Designing a minibinder for a Flavobacteriaceae PLAT domain protein

The target is a PLAT domain-containing protein from Flavobacteriaceae, possibly one domain of a longer chain.

Target sequence: MKTLKKLSILLFATLLWVGCSDDSNNPSSGDEFLTAKVDGADFSSFEDSIGASIGTGGAGDVLAVQGSNNSGDYIRINITSYTGVGTYTTGDAITNVSSLSYGSVTPLAAWTTTFDIGNGTVEITEDSATHVKGTFSFTGLNSSDSTNKTITQGEFSAEKQ

Starting binder, 63 residues: MSEKLKKIFEKLQENAQGMNFSEFEFEQIFELIYNKYKDDDDDEEDEQEFQQKFQELLEKLFQ

Modelled complex:
Amino acid sequence: MKTLKKLSILLFATLLWVGCSDDSNNPSSGDEFLTAKVDGADFSSFEDSIGASIGTGGAGDVLAVQGSNNSGDYIRINITSYTGVGTYTTGDAITNVSSLSYGSVTPLAAWTTTFDIGNGTVEITEDSATHVKGTFSFTGLNSSDSTNKTITQGEFSAEKQ
Amino acid sequence: MSEKLKKIFEKLQENAQGMNFSEFEFEQIFELIYNKYKDDDDDEEDEQEFQQKFQELLEKLFQ
């Protein structure tokens, strides 16, 4: 009986290490950001980790947005039936697969809303040729310990890949 | 498998391509759903079917 708890975290925008950054803090130019409060604590994504993509799923387009910090904590957004600027929900129906997650690599953990689990809202405020911008908030559940986390004041501007 | 679990599974299969999940996140989502709905029906004998279908989906997505 071997269930592999294999760490398979793959950050698709893997411009991982800021090669020759000599400042202690990467100055954000304001082009890319993804920030929120996680149970009231500040979360800020490393600029090179931030990205958006729009692909085709079974029922229509899917918007995926993500960002991570230097500790390996991350936020991940998946919006199905994506149609651009507008408001999208998670956790409101067993037919709605859209998801919002906050997670950690060390220790490995995730708090997720999807289907009728948790709750969340994403508002897309801009969808241009180069960027997707929006806000979000959610409460995600963790199956391993039956805890939740509440993410508030989510904001992002993510370059399309 | 309960009707709710069946519908959720169908929606995952329809939309998972194009969504960005890790294998761990996907397993966590399945555990949340299973635990929420495993006792909604009298079909406890379908538990093996759900576990088998979940494993097949995982292998398909994350080989």

The site spans target strands bearing Y74, R76, N78 and L141, and loops bearing I94, L108, F115, D116 and S143. The binder meets it with helix 1, helix 2 and the loop between them. All structures and binding outcomes here come from computation, and none has been measured. Every replacement is in the binder.

Trial 1 makes M19->Q and Y37->W. Loop residue M19 rests on target N78, T80 and V97, while Y37 in helix 2 contacts target I94 and hydrogen-bonds to D116. The modeled pair appears to impair binding. W37 keeps its contacts, but Q19 retains only N78, suggesting that an amide covers this patch less well.

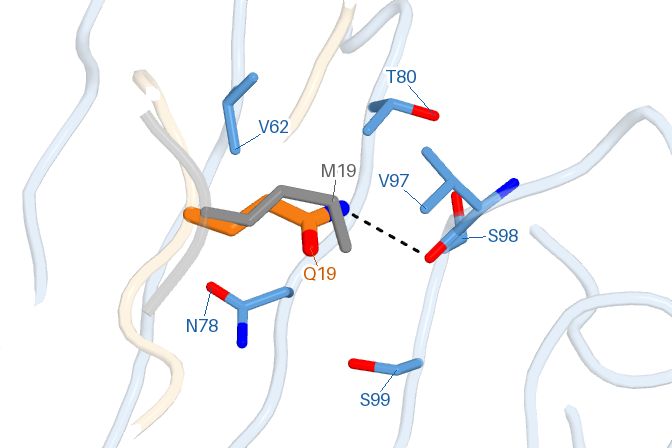
M19->Q near target N78, T80 and V97, with the old side chain gray, the new one orange and target residues blue. Dashes in these pictures mark polar contacts in a single prediction; some don't hold up in repeat predictions, and the text doesn't count them.

Trial 2 makes F21->A and F50->Y. F21 in the loop lies against target S99; F50 in helix 3 has no lasting target contact. Relative to the starting design, predicted binding improves, and both are carried forward. A21 only grazes target R76 and N78, and Y50 stays off the interface, so the contacts do not explain the gain.

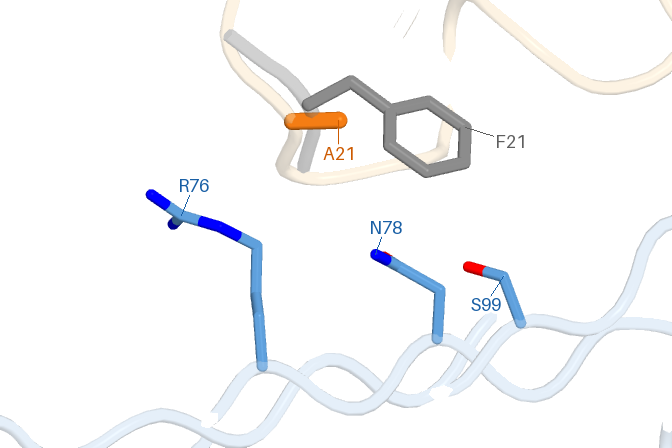
F21->A near target R76, N78 and S99.

Trial 3 makes E31->Q and F54->Q. E31 in helix 2 brushes target S143, and F54 in helix 3 is off the interface. I'd call the pair neutral for predicted binding, so the running best stays. Q31 settles against S143 and Q54 remains away. The charge at 31 seems dispensable.

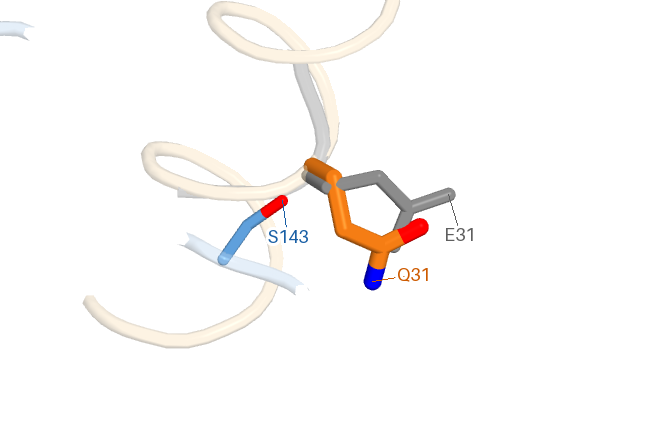
E31->Q beside target S143.

Trial 4 makes K4->E and I8->V in helix 1. Both old residues touch target I94, and I8 also meets F115. In the model, binding appears unaffected. E4 nearly leaves I94, but V8 keeps both partners, so a smaller nonpolar group apparently suffices there.

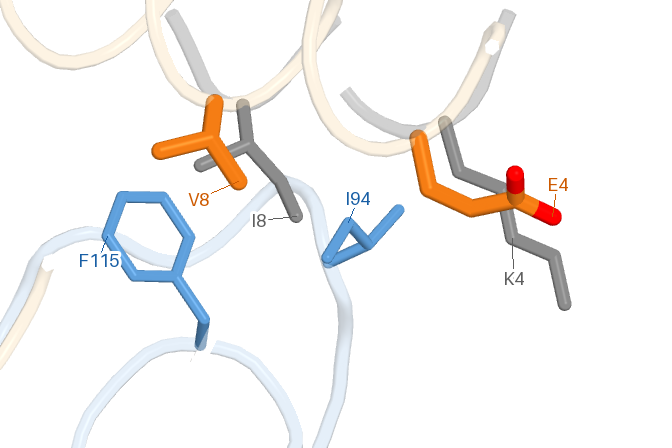
K4->E and I8->V beside target I94 and F115.

Trial 5 makes M19->L and S22->T in the loop. M19 touches target N78 and V97, while S22 has no steady partner. Against the running best, predicted binding is essentially unchanged. T22 skims target R76, and L19 keeps methionine's contacts, plausibly because it is similarly sized and nonpolar.

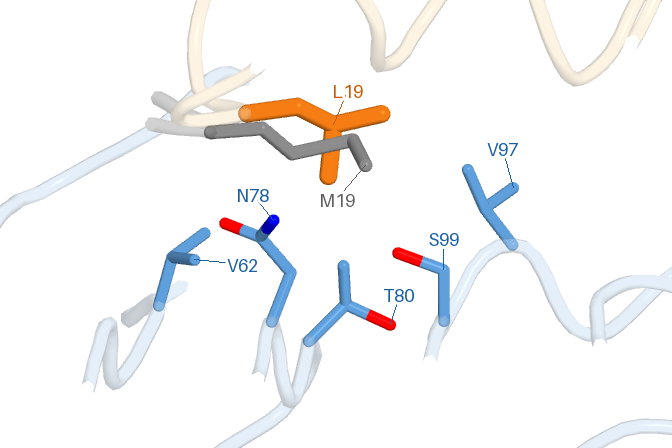
M19->L near target N78 and V97.

Trial 6 makes E23->K and L32->I in helix 2. E23 is clear of the target, whereas L32 sits on target I117, L141 and S143. I'd call this a predicted loss. K23 stays clear and I32 keeps the same neighbors. Isoleucine's branching may fit less well, or the charge reversal may be responsible.

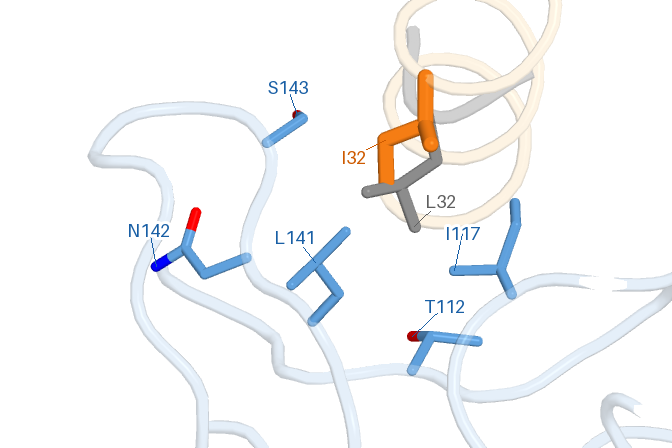
L32->I among target I117, L141 and S143.

Trial 7 makes G18->D and I29->L. G18, ending helix 1, grazes target T56, G57 and V62; I29 in helix 2 lies on target T112 and T114. The modeled changes appear to weaken binding. The binder shifts, D18 hydrogen-bonds to the backbone of target G58, and L29 trades T112 for F115. Packing lost elsewhere, including M19 on target N78, may outweigh the new bonds.

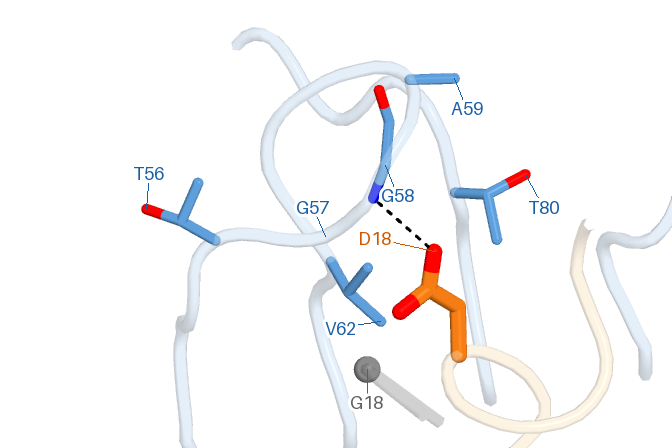
G18->D near target G57, G58 and V62.

Trial 8 makes E25->I and K36->R in helix 2. E25 hydrogen-bonds to target Y74 and forms a salt bridge with R76, while K36 pairs with target D116. Predicted binding holds level with the running best. In a shifted pose, I25 lies against target L16, Y74 and R76, and R36 against I117. Nonpolar contact may make up for the lost salt bridges.

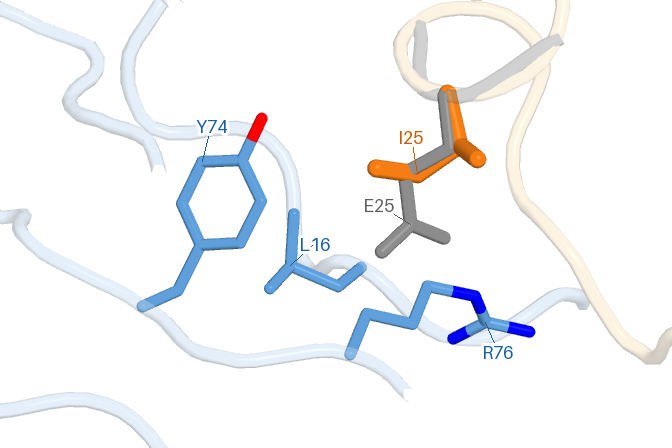
E25->I near target L16, Y74 and R76, with the old binder overlaid on the new pose.

Trial 9 makes F24->L and N35->A in helix 2. F24 covers target L108 and A109, and N35 just reaches target S143. I'd call this a large loss for predicted binding. A35 loses touch, while L24 keeps both partners. Since N35 contributed little contact, the missing aromatic surface is the likelier cause.

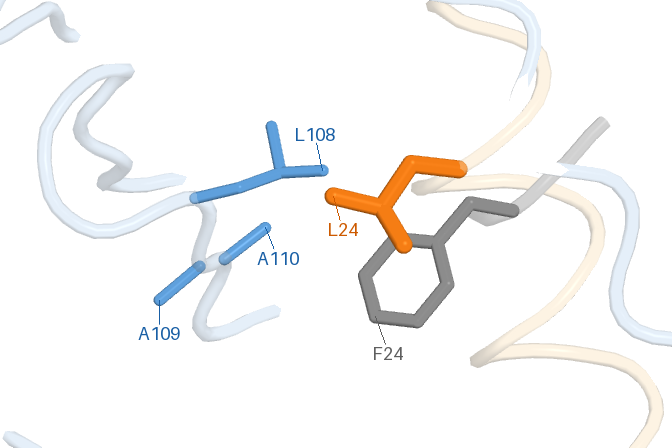
F24->L against target L108, A109 and A110.

Trial 10 makes F24->S and L32->A, at the residues covering target L108 and A109, and target I117, L141 and S143, respectively. In the model, binding appears severely impaired. S24 keeps only L108, and A32 hardly reaches its neighbors. Both hydrophobic patches probably lose cover, though their shares cannot be separated.

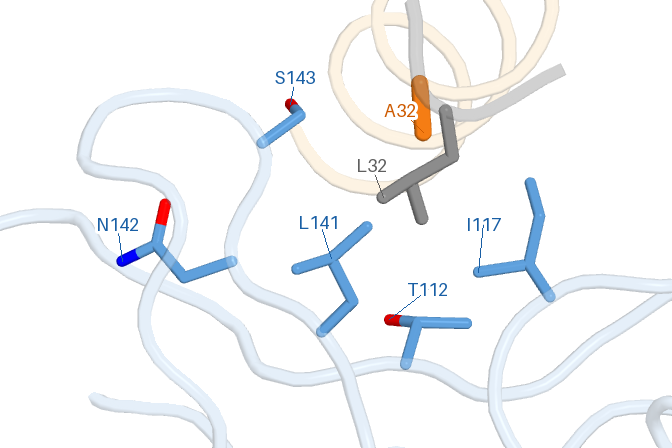
L32->A near target I117, L141 and S143.

Trial 11 makes E23->F and L32->F. E23 has no target partner, and L32 meets target I117, L141 and S143. Compared with the running best, predicted binding deteriorates. F23 makes no steady contact, while F32 adds target N142. A wider reach need not mean a better fit, and this patch may prefer leucine's shape.

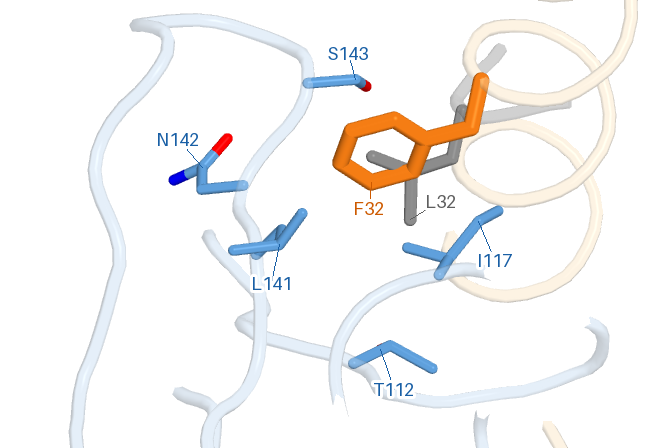
L32->F among target I117, L141, N142 and S143.

Trial 12 makes F24->L and E25->P. F24 rests on target L108 and A109, and E25 bonds to target Y74 and R76. I'd call it a heavy predicted loss. The binder moves, taking L24 to target V62, N78, T80 and V97, and P25 loses glutamate's bonds. Proline may distort helix 2, compounding the loss of the ring.

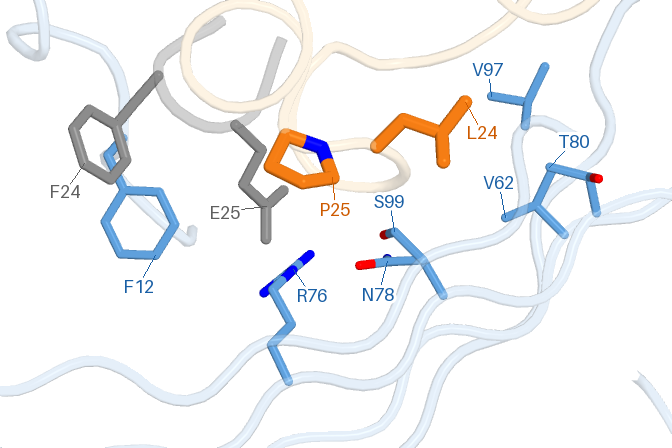
F24->L and E25->P near target V62, R76, N78 and V97, with the old binder overlaid on the new pose.

Trial 13 makes I8->F and N20->I. I8 touches target I94 and F115; loop residue N20 hydrogen-bonds to target Q66 and, through backbone, to N78. Modeled binding appears about the same. The pose shifts, F8 keeps both partners, and I20 exchanges the Q66 bond for packing on target A64. The surviving backbone bond may help explain the tolerance.

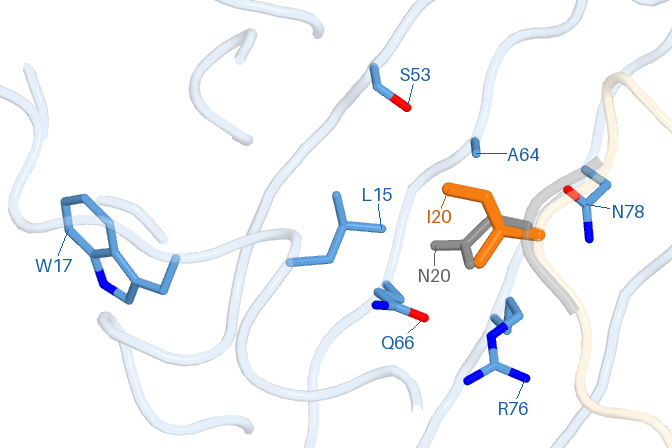
N20->I near target A64, Q66 and N78.

Trial 14 makes E25->K and Y37->W. E25 engages target Y74 and R76, and Y37 hydrogen-bonds to target D116. Predicted binding falls far below the running best. No reliable pose emerges, so new contacts are unknown. Lysine could be repelled by R76, but W37 also featured in an earlier loss.

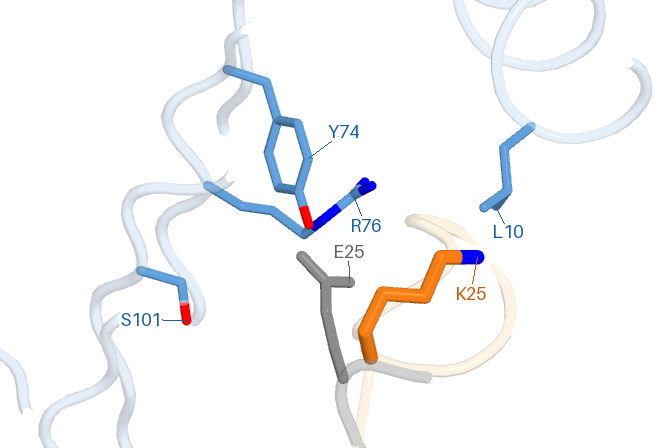
E25->K near target Y74 and R76, with the variant overlaid on the earlier design's pose.

Trial 15 makes M19->T and F24->A. M19 lies on target N78 and V97, and F24 on target L108 and A109. I'd call the predicted loss large. T19 gives up V97, and A24 scarcely reaches L108. Both are probably too short, and every variant lacking F24 has fared far worse.

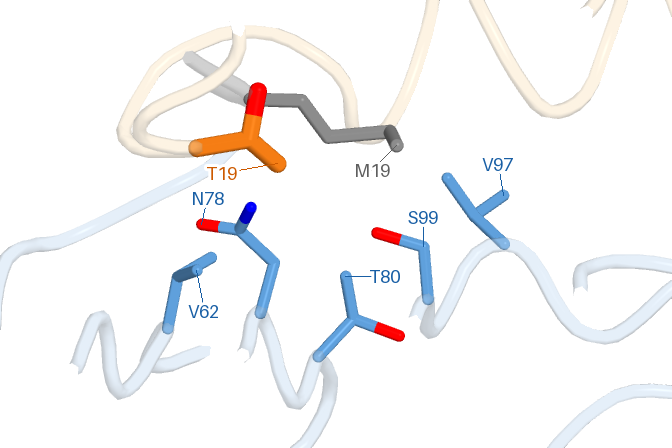
M19->T near target N78 and V97.

Trial 16 makes M19->H and Y37->R. M19 contacts target N78 and V97, while Y37 leans on and bonds to target D116. The model suggests weaker binding. H19 adds a hydrogen bond to the V97 backbone. R37 forms a salt bridge with D116 as binder K36 loses its own, so the new charge may merely displace an existing pairing.

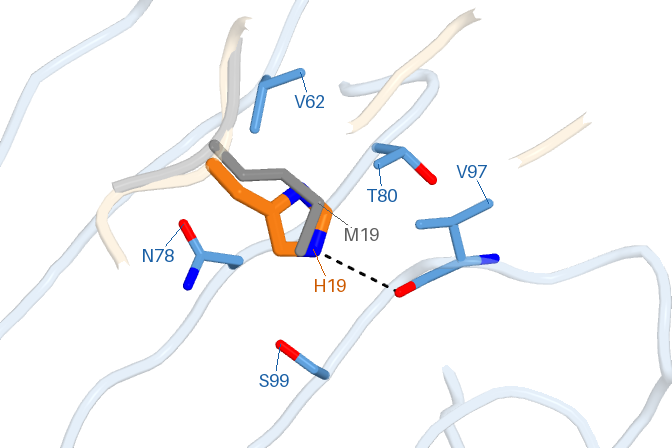
M19->H near target N78 and V97.

Trial 17 makes L12->E and L32->F. L12 in helix 1 touches target F115, and L32 sits on target I117, L141 and S143. Relative to the running best, predicted binding declines. The pose shifts, F32 again adds N142, and E12 reaches target T95 and V97, bonding to the latter's backbone. A charge beside nonpolar F115 may be costly, though F32 is also suspect.

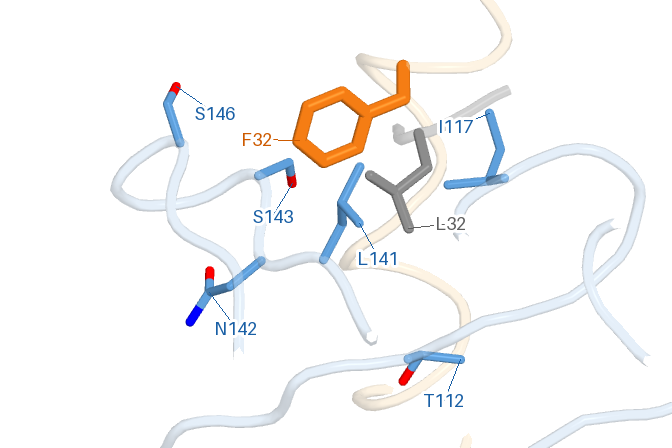
L32->F beside target I117, L141 and N142.

Trial 18 makes I8->F and F54->Q. I8 meets target I94 and F115, and F54 is off the interface. I'd call the pair a winner for predicted binding, and both are carried forward. F8 keeps those partners and Q54 stays away, while binder I29 gains target F115, I33 gains I117, and N20 bonds to R76. The helices may seat better, but each replacement was neutral in another pairing, so neither earns sole credit.

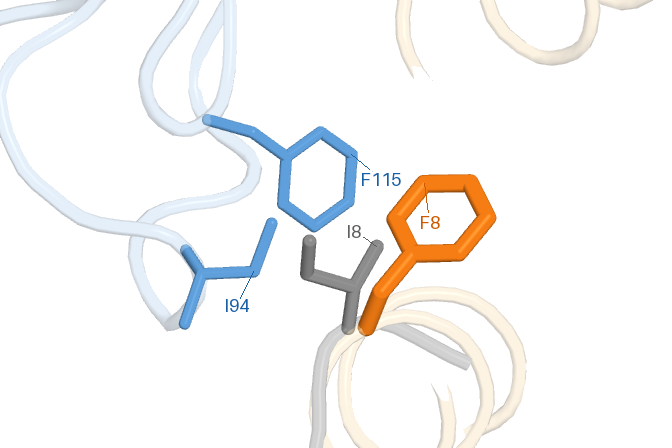
I8->F against target I94 and F115.

Trial 19 makes I33->T and L61->V. I33 in helix 2 packs against target F115 and I117, while L61 in helix 3 has no steady target contact. Modeled binding appears much weaker. V61 remains away, T33 only skims I117, and binder K36 loses its salt bridge to target D116. Small, polar threonine probably leaves the hydrophobic patch underfilled, although V61 could affect the fold.

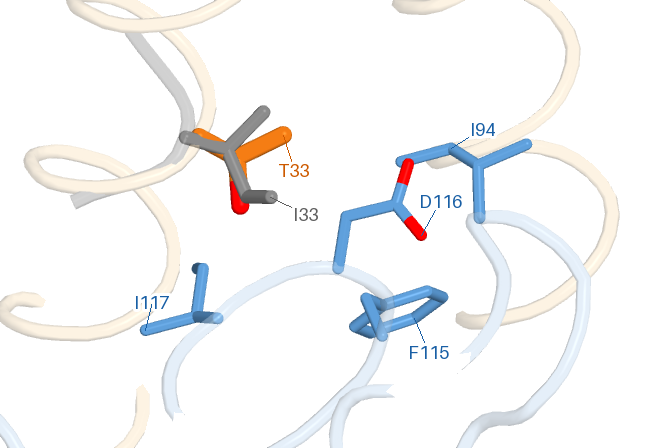
I33->T near target F115, D116 and I117.

The overall best is the trial 18 design, carrying I8->F, F21->A, F50->Y and F54->Q. It is predicted to bind far better than the start, with a confidently modeled interface.

Final sequence: MSEKLKKFFEKLQENAQGMNASEFEFEQIFELIYNKYKDDDDDEEDEQEYQQKQQELLEKLFQ

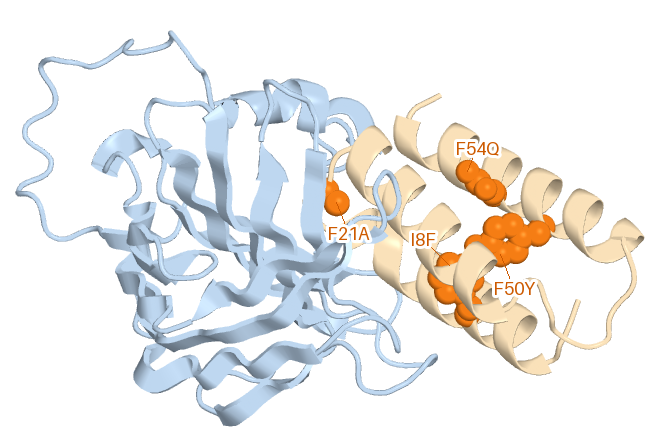
The final complex, with the target pale blue, the binder pale orange and side chains that differ from the start as orange spheres.

Because replacements came in pairs, the lessons for single positions are inferences. The predictions favor a binder that covers the target's hydrophobic patches: phenylalanine at 24 over target L108 and A109, leucine at 32 on I117 and L141, and isoleucine at 33 on F115 and I117. Nonpolar residues at binder 8 and 12 also cover target F115, with phenylalanine at 8 in the best design, and methionine or leucine at 19 suits target N78 and V97.

Around these, the best design keeps binder E25 against target Y74 and R76, and binder K36 and Y37 at target D116, although the salt bridges appear replaceable. Binder 4, 20 and 31 tolerate the changes tried, and 21 can be small. The predictions argue against shrinking 24 or 33, reshaping 32, polar residues at 12 or 19, lysine or proline at 25, tryptophan or arginine at 37, and G18->D combined with I29->L.